# Shaping a nanobody against Tenascin-N

Our target is a fibronectin type-III domain of human Tenascin-N, an extracellular matrix protein. The site is a face of beta strands and their adjoining loops, and the binder is a 118-residue nanobody.

Target sequence: TPQGLQLLKNTEDSLLVSWEPSSQVDHYLLSYYPLGKELSGKQIQVPKEQHSYEILGLLPGTKYIVTLRNVKNEVSSSPQHLLATTDLA

Starting nanobody: EVQLLESGGGEVQPGGSLRLSCAASGFLSSDSLLHWYRQAPGKQREWVSTILNPESIEYAESVKGRFTISRDNAKNTLYLQMSSLRAEDTAVYYCARDDDDDPLAFVWGQGTLVTVKP

Numbering runs sequentially along each chain and follows no antibody scheme. At the start, the nanobody's CDR1 meets target Ile65 and His81, its CDR2 and framework gather around target Leu35, and its CDR3 stretches from target Tyr33 to Arg69. Every structure and outcome here is computed, and none is a laboratory measurement. We compare each variant with the baseline, meaning the best design so far.

## 1. Phe106 to Gln

Predicted affinity following Phe106 to Gln, with the baseline as reference, is maintained. The CDR3 ring rests against target Tyr33 and Glu38, while glutamine keeps only Glu38. Binder Asp98 also moves its hydrogen bond from target His81 to Tyr33. With no clear gain, we keep phenylalanine.

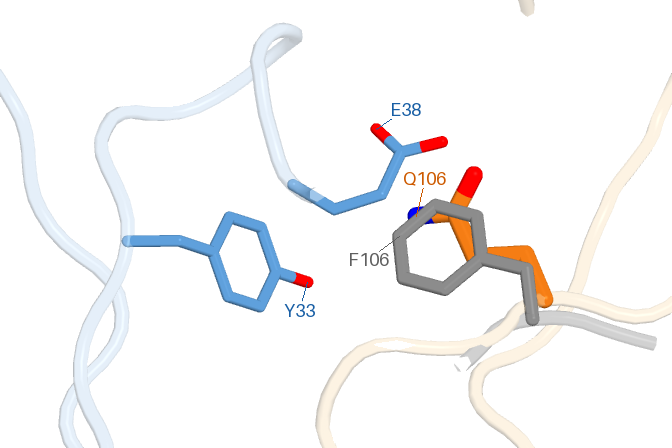
Phe106 to Gln beside target Tyr33 and Glu38, with the old side chain gray, the new one orange and target residues blue. Each close-up shows one of several predicted models, with close polar atoms joined by dashes; the text counts only contacts that most of the models share.

## 2. Glu58 to Ala

The computed verdict on Glu58 to Ala is improved binding. This CDR2 position gives up target Leu35 but still touches Lys63, and binder Asp98 switches its hydrogen bond to target Tyr33. Perhaps a carboxylate is costly beside a hydrophobic leucine. Ala58 joins the baseline.

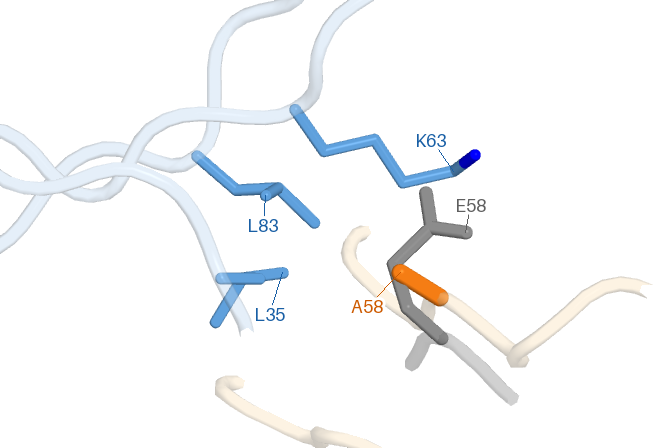
Glu58 to Ala, with target Leu35, Lys63 and Leu83.

## 3. Thr50 to Arg

Thr50 to Arg, compared with the baseline, produces much looser predicted binding. The small CDR2 threonine sits against target Leu35, whereas the arginine variant cannot be placed reliably on the target. A long, charged side chain probably has no room here.

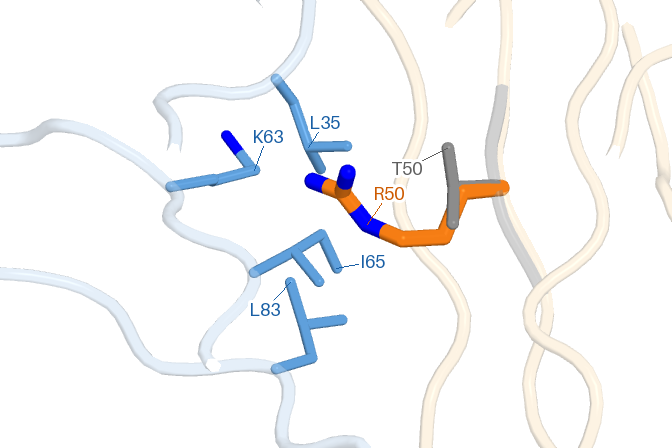
Thr50 to Arg, laid onto the earlier pose, with target Leu35, Lys63, Ile65 and Leu83.

## 4. Ala105 to Ser

Modelled affinity increases following Ala105 to Ser. Neither residue makes a lasting contact with the target from this CDR3 position, so the contacts do not explain the gain. We carry Ser105 forward.

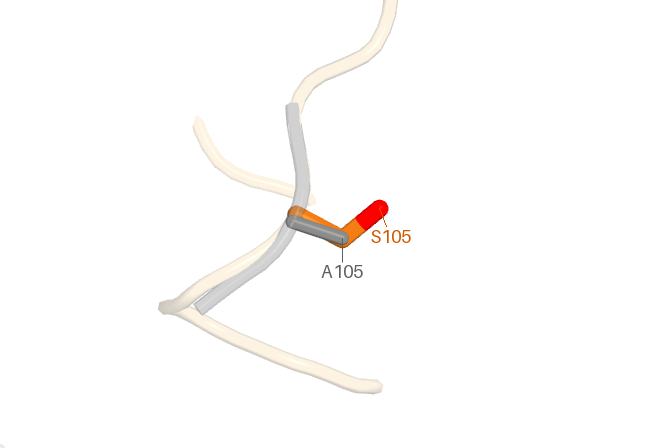
Ala105 to Ser, with no target residue close enough to draw.

## 5. Asp101 to Glu

The prediction for Asp101 to Glu is unchanged binding. Both acids only graze target Arg69 from CDR3, and the extra reach of glutamate brings no salt bridge. Aspartate stays.

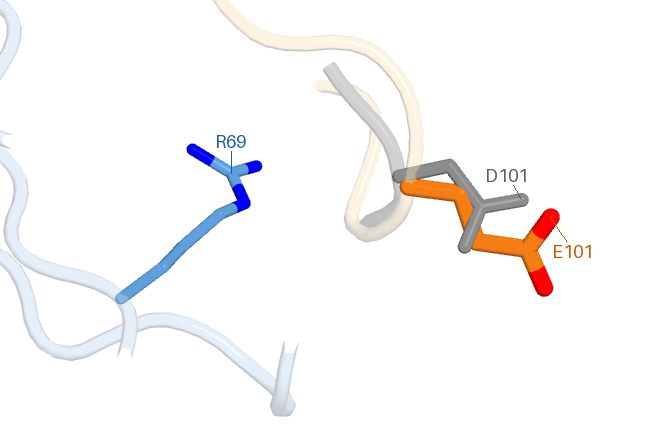
Asp101 to Glu, with target Arg69.

## 6. Asp99 to Arg

Asp99 to Arg produces tighter modelled binding than the baseline. This CDR3 residue hydrogen-bonds to target Arg69 through the backbone, so the bond survives the charge reversal. Its neighbour Asp100 now touches target Pro79, suggesting that the loop settles differently. Arg99 enters the baseline.

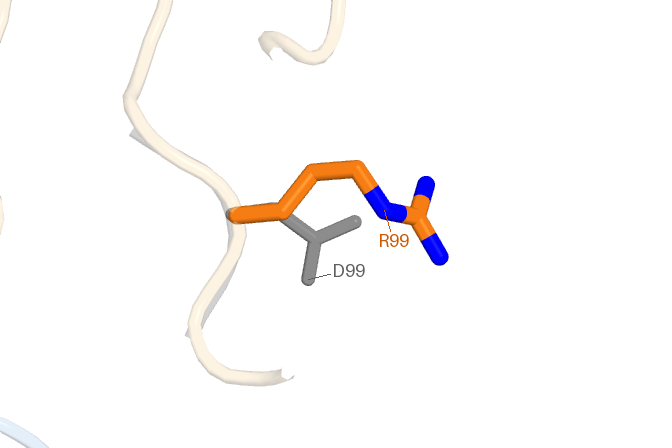
Asp99 to Arg, with no target residue near enough to show.

## 7. Pro103 to Val

Predicted affinity decreases following Pro103 to Val. Proline lies against target Thr67 and Arg69, while valine finds no stable partner, and binder Leu104 loses target Ser31 and Lys42. The proline ring restricts the backbone and may hold this part of CDR3 in shape, and we retain it.

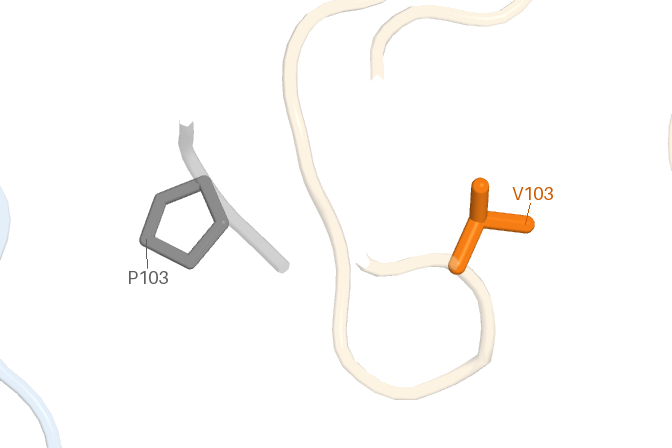
Pro103 to Val, with the old binder laid onto the new pose.

## 8. Asp102 to Arg

The modelled verdict on Asp102 to Arg is improved binding. Aspartate only brushes target Arg69, but with arginine this CDR3 position gains a backbone hydrogen bond to it. Simple charge pairing would favor the acid, so loop geometry is the likelier explanation. We carry Arg102 forward.

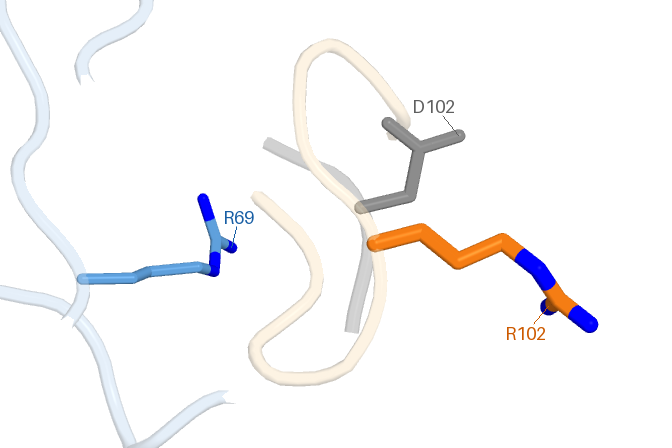
Asp102 to Arg, with target Arg69.

## 9. Asp31 to Tyr

Asp31 to Tyr in the binder produces equivalent predicted binding. This CDR1 position scarcely reaches target His81, and a large aromatic ring makes no more of that contact. The baseline stands.

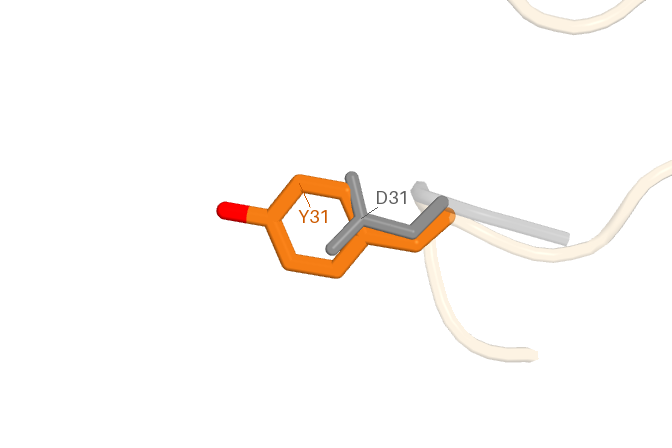
Asp31 to Tyr, with no target residue within drawing distance.

## 10. Leu104 to Met

Computed affinity is maintained following Leu104 to Met. Methionine keeps this CDR3 position against target Tyr33, Gly41 and Lys42, though not Ser31. Binder His35 loses its hydrogen bond to target Tyr33, and binder Pro103 leaves target Arg69. A similarly sized hydrophobic side chain seems adequate, but leucine stays.

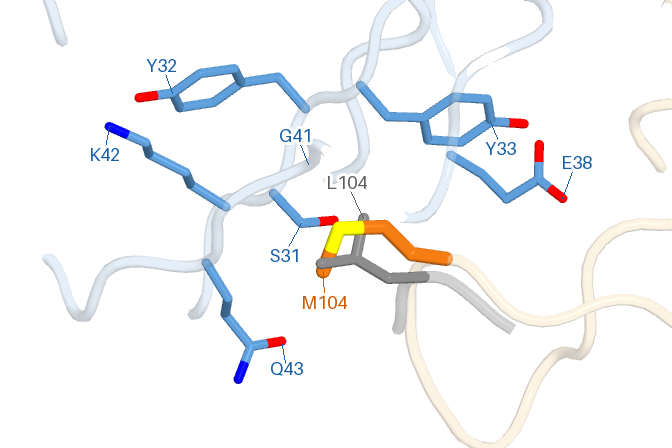
Leu104 to Met, with target residues including Ser31, Tyr33, Gly41 and Lys42.

## 11. Phe106 to Thr

The predicted verdict on Phe106 to Thr is unchanged binding. Threonine gives up the ring's contacts with target Tyr33 and Glu38, and binder Tyr37 loses target Gly36 and its hydrogen bond to Glu38. New contacts, from binder Ala58 to target Leu83 and binder Asp98 to target Tyr33, may compensate. As with glutamine, the ring looks dispensable, though we keep it.

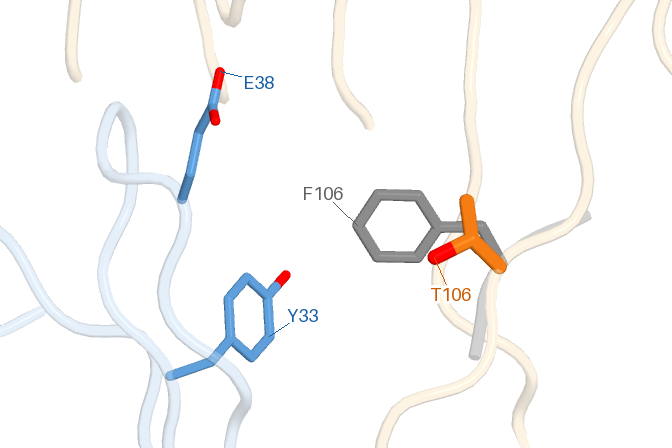
Phe106 to Thr, with target Tyr33 and Glu38.

## 12. Leu33 to Phe

Leu33 to Phe in the binder produces far looser computed binding. The CDR1 leucine nestles against target Ile65 and His81, and phenylalanine adds Leu82 and Leu83. But its neighbours pay: binder His35 loses its hydrogen bond to target Tyr33, while binder Leu52 and Ser56 lose target His81 and Leu83, respectively. The larger ring may be wedging them away.

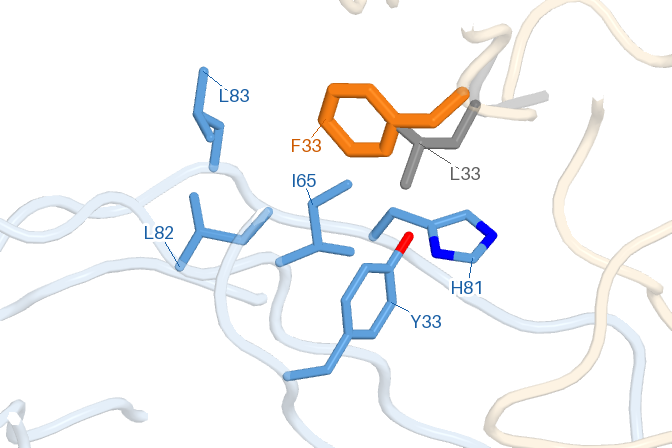
Leu33 to Phe, with target Tyr33, Ile65, His81, Leu82 and Leu83.

## 13. Ser30 to Glu

Expected affinity holds level following Ser30 to Glu. Neither side chain engages the target consistently, so the added charge in CDR1 probably sits in solvent. Serine remains.

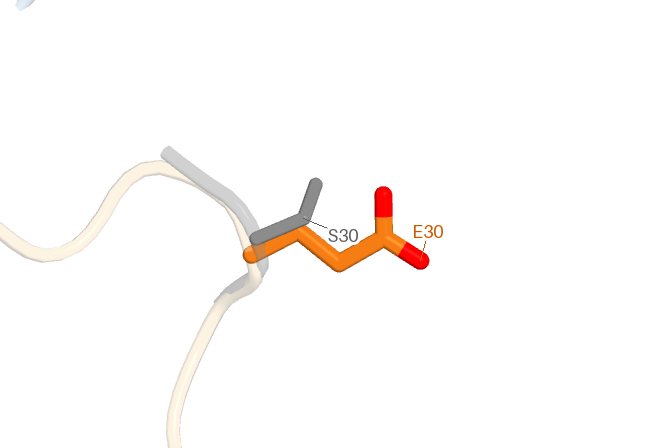
Ser30 to Glu, with no target residue close enough to appear.

## 14. Asp31 to Asn

The computed verdict on Asp31 to Asn is unchanged binding. The amide skims target His81 just as the acid does. Together with the tyrosine variant, this suggests that neither charge nor size matters much here, and we leave the baseline alone.

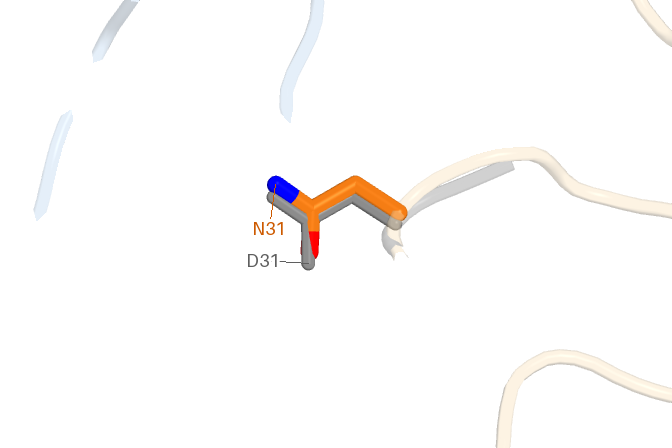
Asp31 to Asn, with no target residue near enough to draw.

## 15. Asp98 to Val

Asp98 to Val produces much looser predicted binding than the baseline. The CDR3 aspartate hydrogen-bonds to target Tyr33 and leans on His81. Valine keeps His81 but has no polar atom to offer the tyrosine hydroxyl, which may explain the loss. An added contact between binder Tyr37 and target Glu38 does not rescue it.

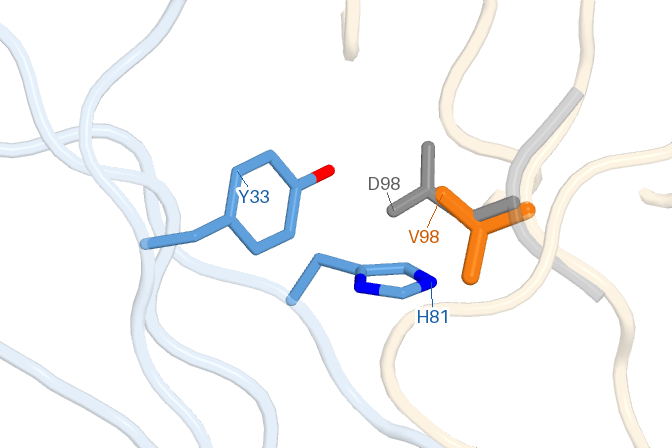
Asp98 to Val, with target Tyr33 and His81.

## 16. Leu33 to Gln

Modelled affinity decreases sharply following Leu33 to Gln. Glutamine keeps leucine's partners and adds hydrogen bonds to target Tyr33, Thr67 and His81, and binder Asp31 and Leu52 gain contacts too. Yet CDR3 loosens: its Asp98 and Arg102 lose their hydrogen bonds to target Tyr33 and Arg69, and its Asp100 leaves target Pro79. As with phenylalanine, local gains seem to come at the expense of the surrounding interface.

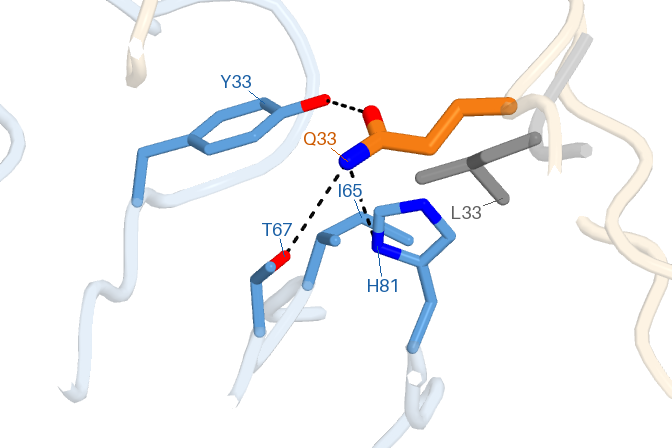
Leu33 to Gln, with target Tyr33, Ile65, Thr67 and His81.

## 17. Asp98 to Tyr

The prediction for Asp98 to Tyr is reduced binding. The new ring lies against target Tyr33, Thr67 and His81, and its hydrogen bond goes to target Ser31 instead of Tyr33. Binder Tyr37 and Phe106 both lose hold of target Glu38. The ring's extra contacts may be why it costs less than valine.

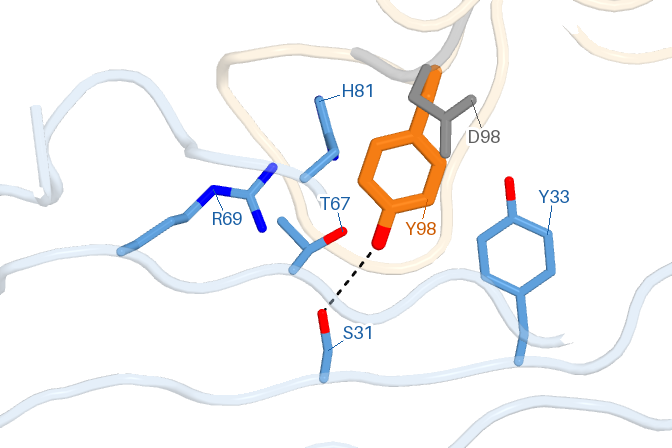
Asp98 to Tyr, with target Ser31, Tyr33, Thr67, Arg69 and His81.

## 18. Asp98 to Gly

Asp98 to Gly produces far looser modelled binding. Without a side chain, the position lets go of target Tyr33 and His81. Farther along CDR3, Asp100 loses target Pro79, and Arg102 and Pro103 lose target Arg69. Glycine's flexibility may unsettle the loop, adding to the cost of the missing hydrogen bond.

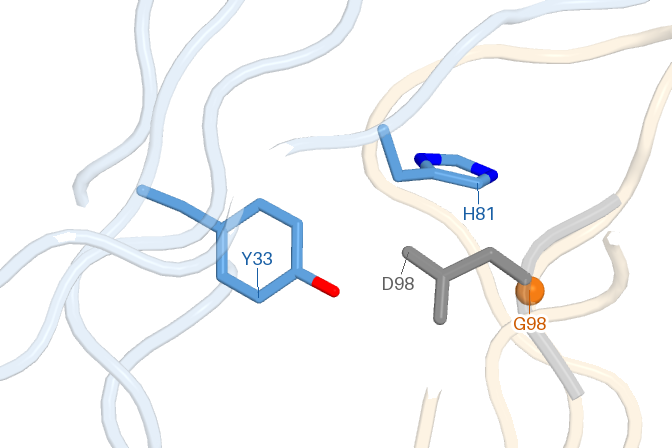
Asp98 to Gly, with target Tyr33 and His81.

## 19. Asp98 to Lys

Predicted affinity falls steeply following Asp98 to Lys. Lysine touches target Tyr33 without hydrogen-bonding to it and leaves His81. Binder Tyr37 and Arg99 also lose their hydrogen bonds to target Glu38 and Arg69. Every substitution at this position loses the bond to target Tyr33, which suggests that a short acceptor suits it best.

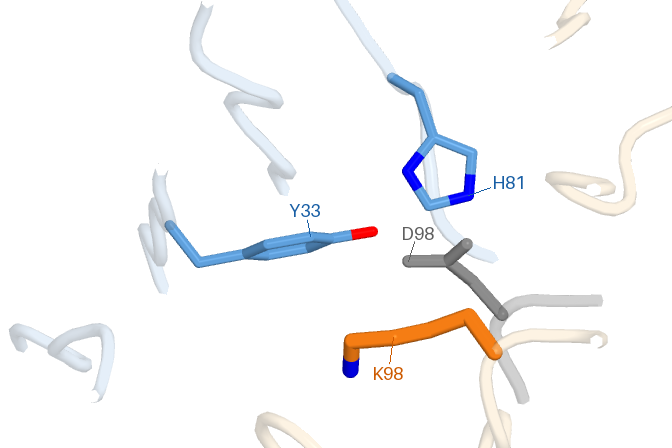
Asp98 to Lys, with target Tyr33 and His81.

## The best design and what this target wants

The best design is variant 8, which combines Glu58 to Ala, Ala105 to Ser, Asp99 to Arg and Asp102 to Arg. Its predicted binding is far better than that of the starting nanobody, and its interface is modelled with confidence.

Final nanobody: EVQLLESGGGEVQPGGSLRLSCAASGFLSSDSLLHWYRQAPGKQREWVSTILNPESIAYAESVKGRFTISRDNAKNTLYLQMSSLRAEDTAVYYCARDRDDRPLSFVWGQGTLVTVKP

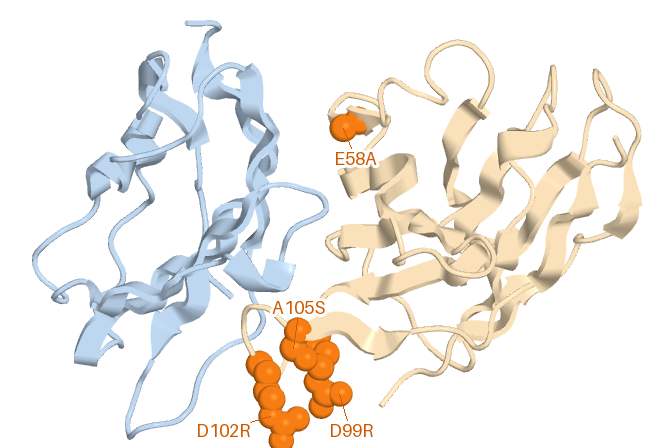
The final complex, with the target pale blue, the binder pale orange and side chains that differ from the start as orange spheres.

At the centre of the interface, the predictions favor a medium-sized aliphatic side chain, binder Leu33, against target Ile65 and His81, and a short hydrogen-bond acceptor, binder Asp98, facing target Tyr33. Near target Leu35 and Lys63 they favor small residues, binder Thr50 and Ala58. Around target Arg69 they favor backbone hydrogen bonds from CDR3, with proline at binder position 103 and arginine over aspartate at 99 and 102. Serine is preferred at 105, for reasons the contacts do not show.

Binder positions 30, 31, 101, 104 and 106 tolerate the substitutions tried. The predictions argue against a long, charged residue at 50, an aromatic or polar one at 33, and replacing Asp98 or Pro103. On this target, they disfavor a side chain that wins contacts for itself while stripping them from its neighbours.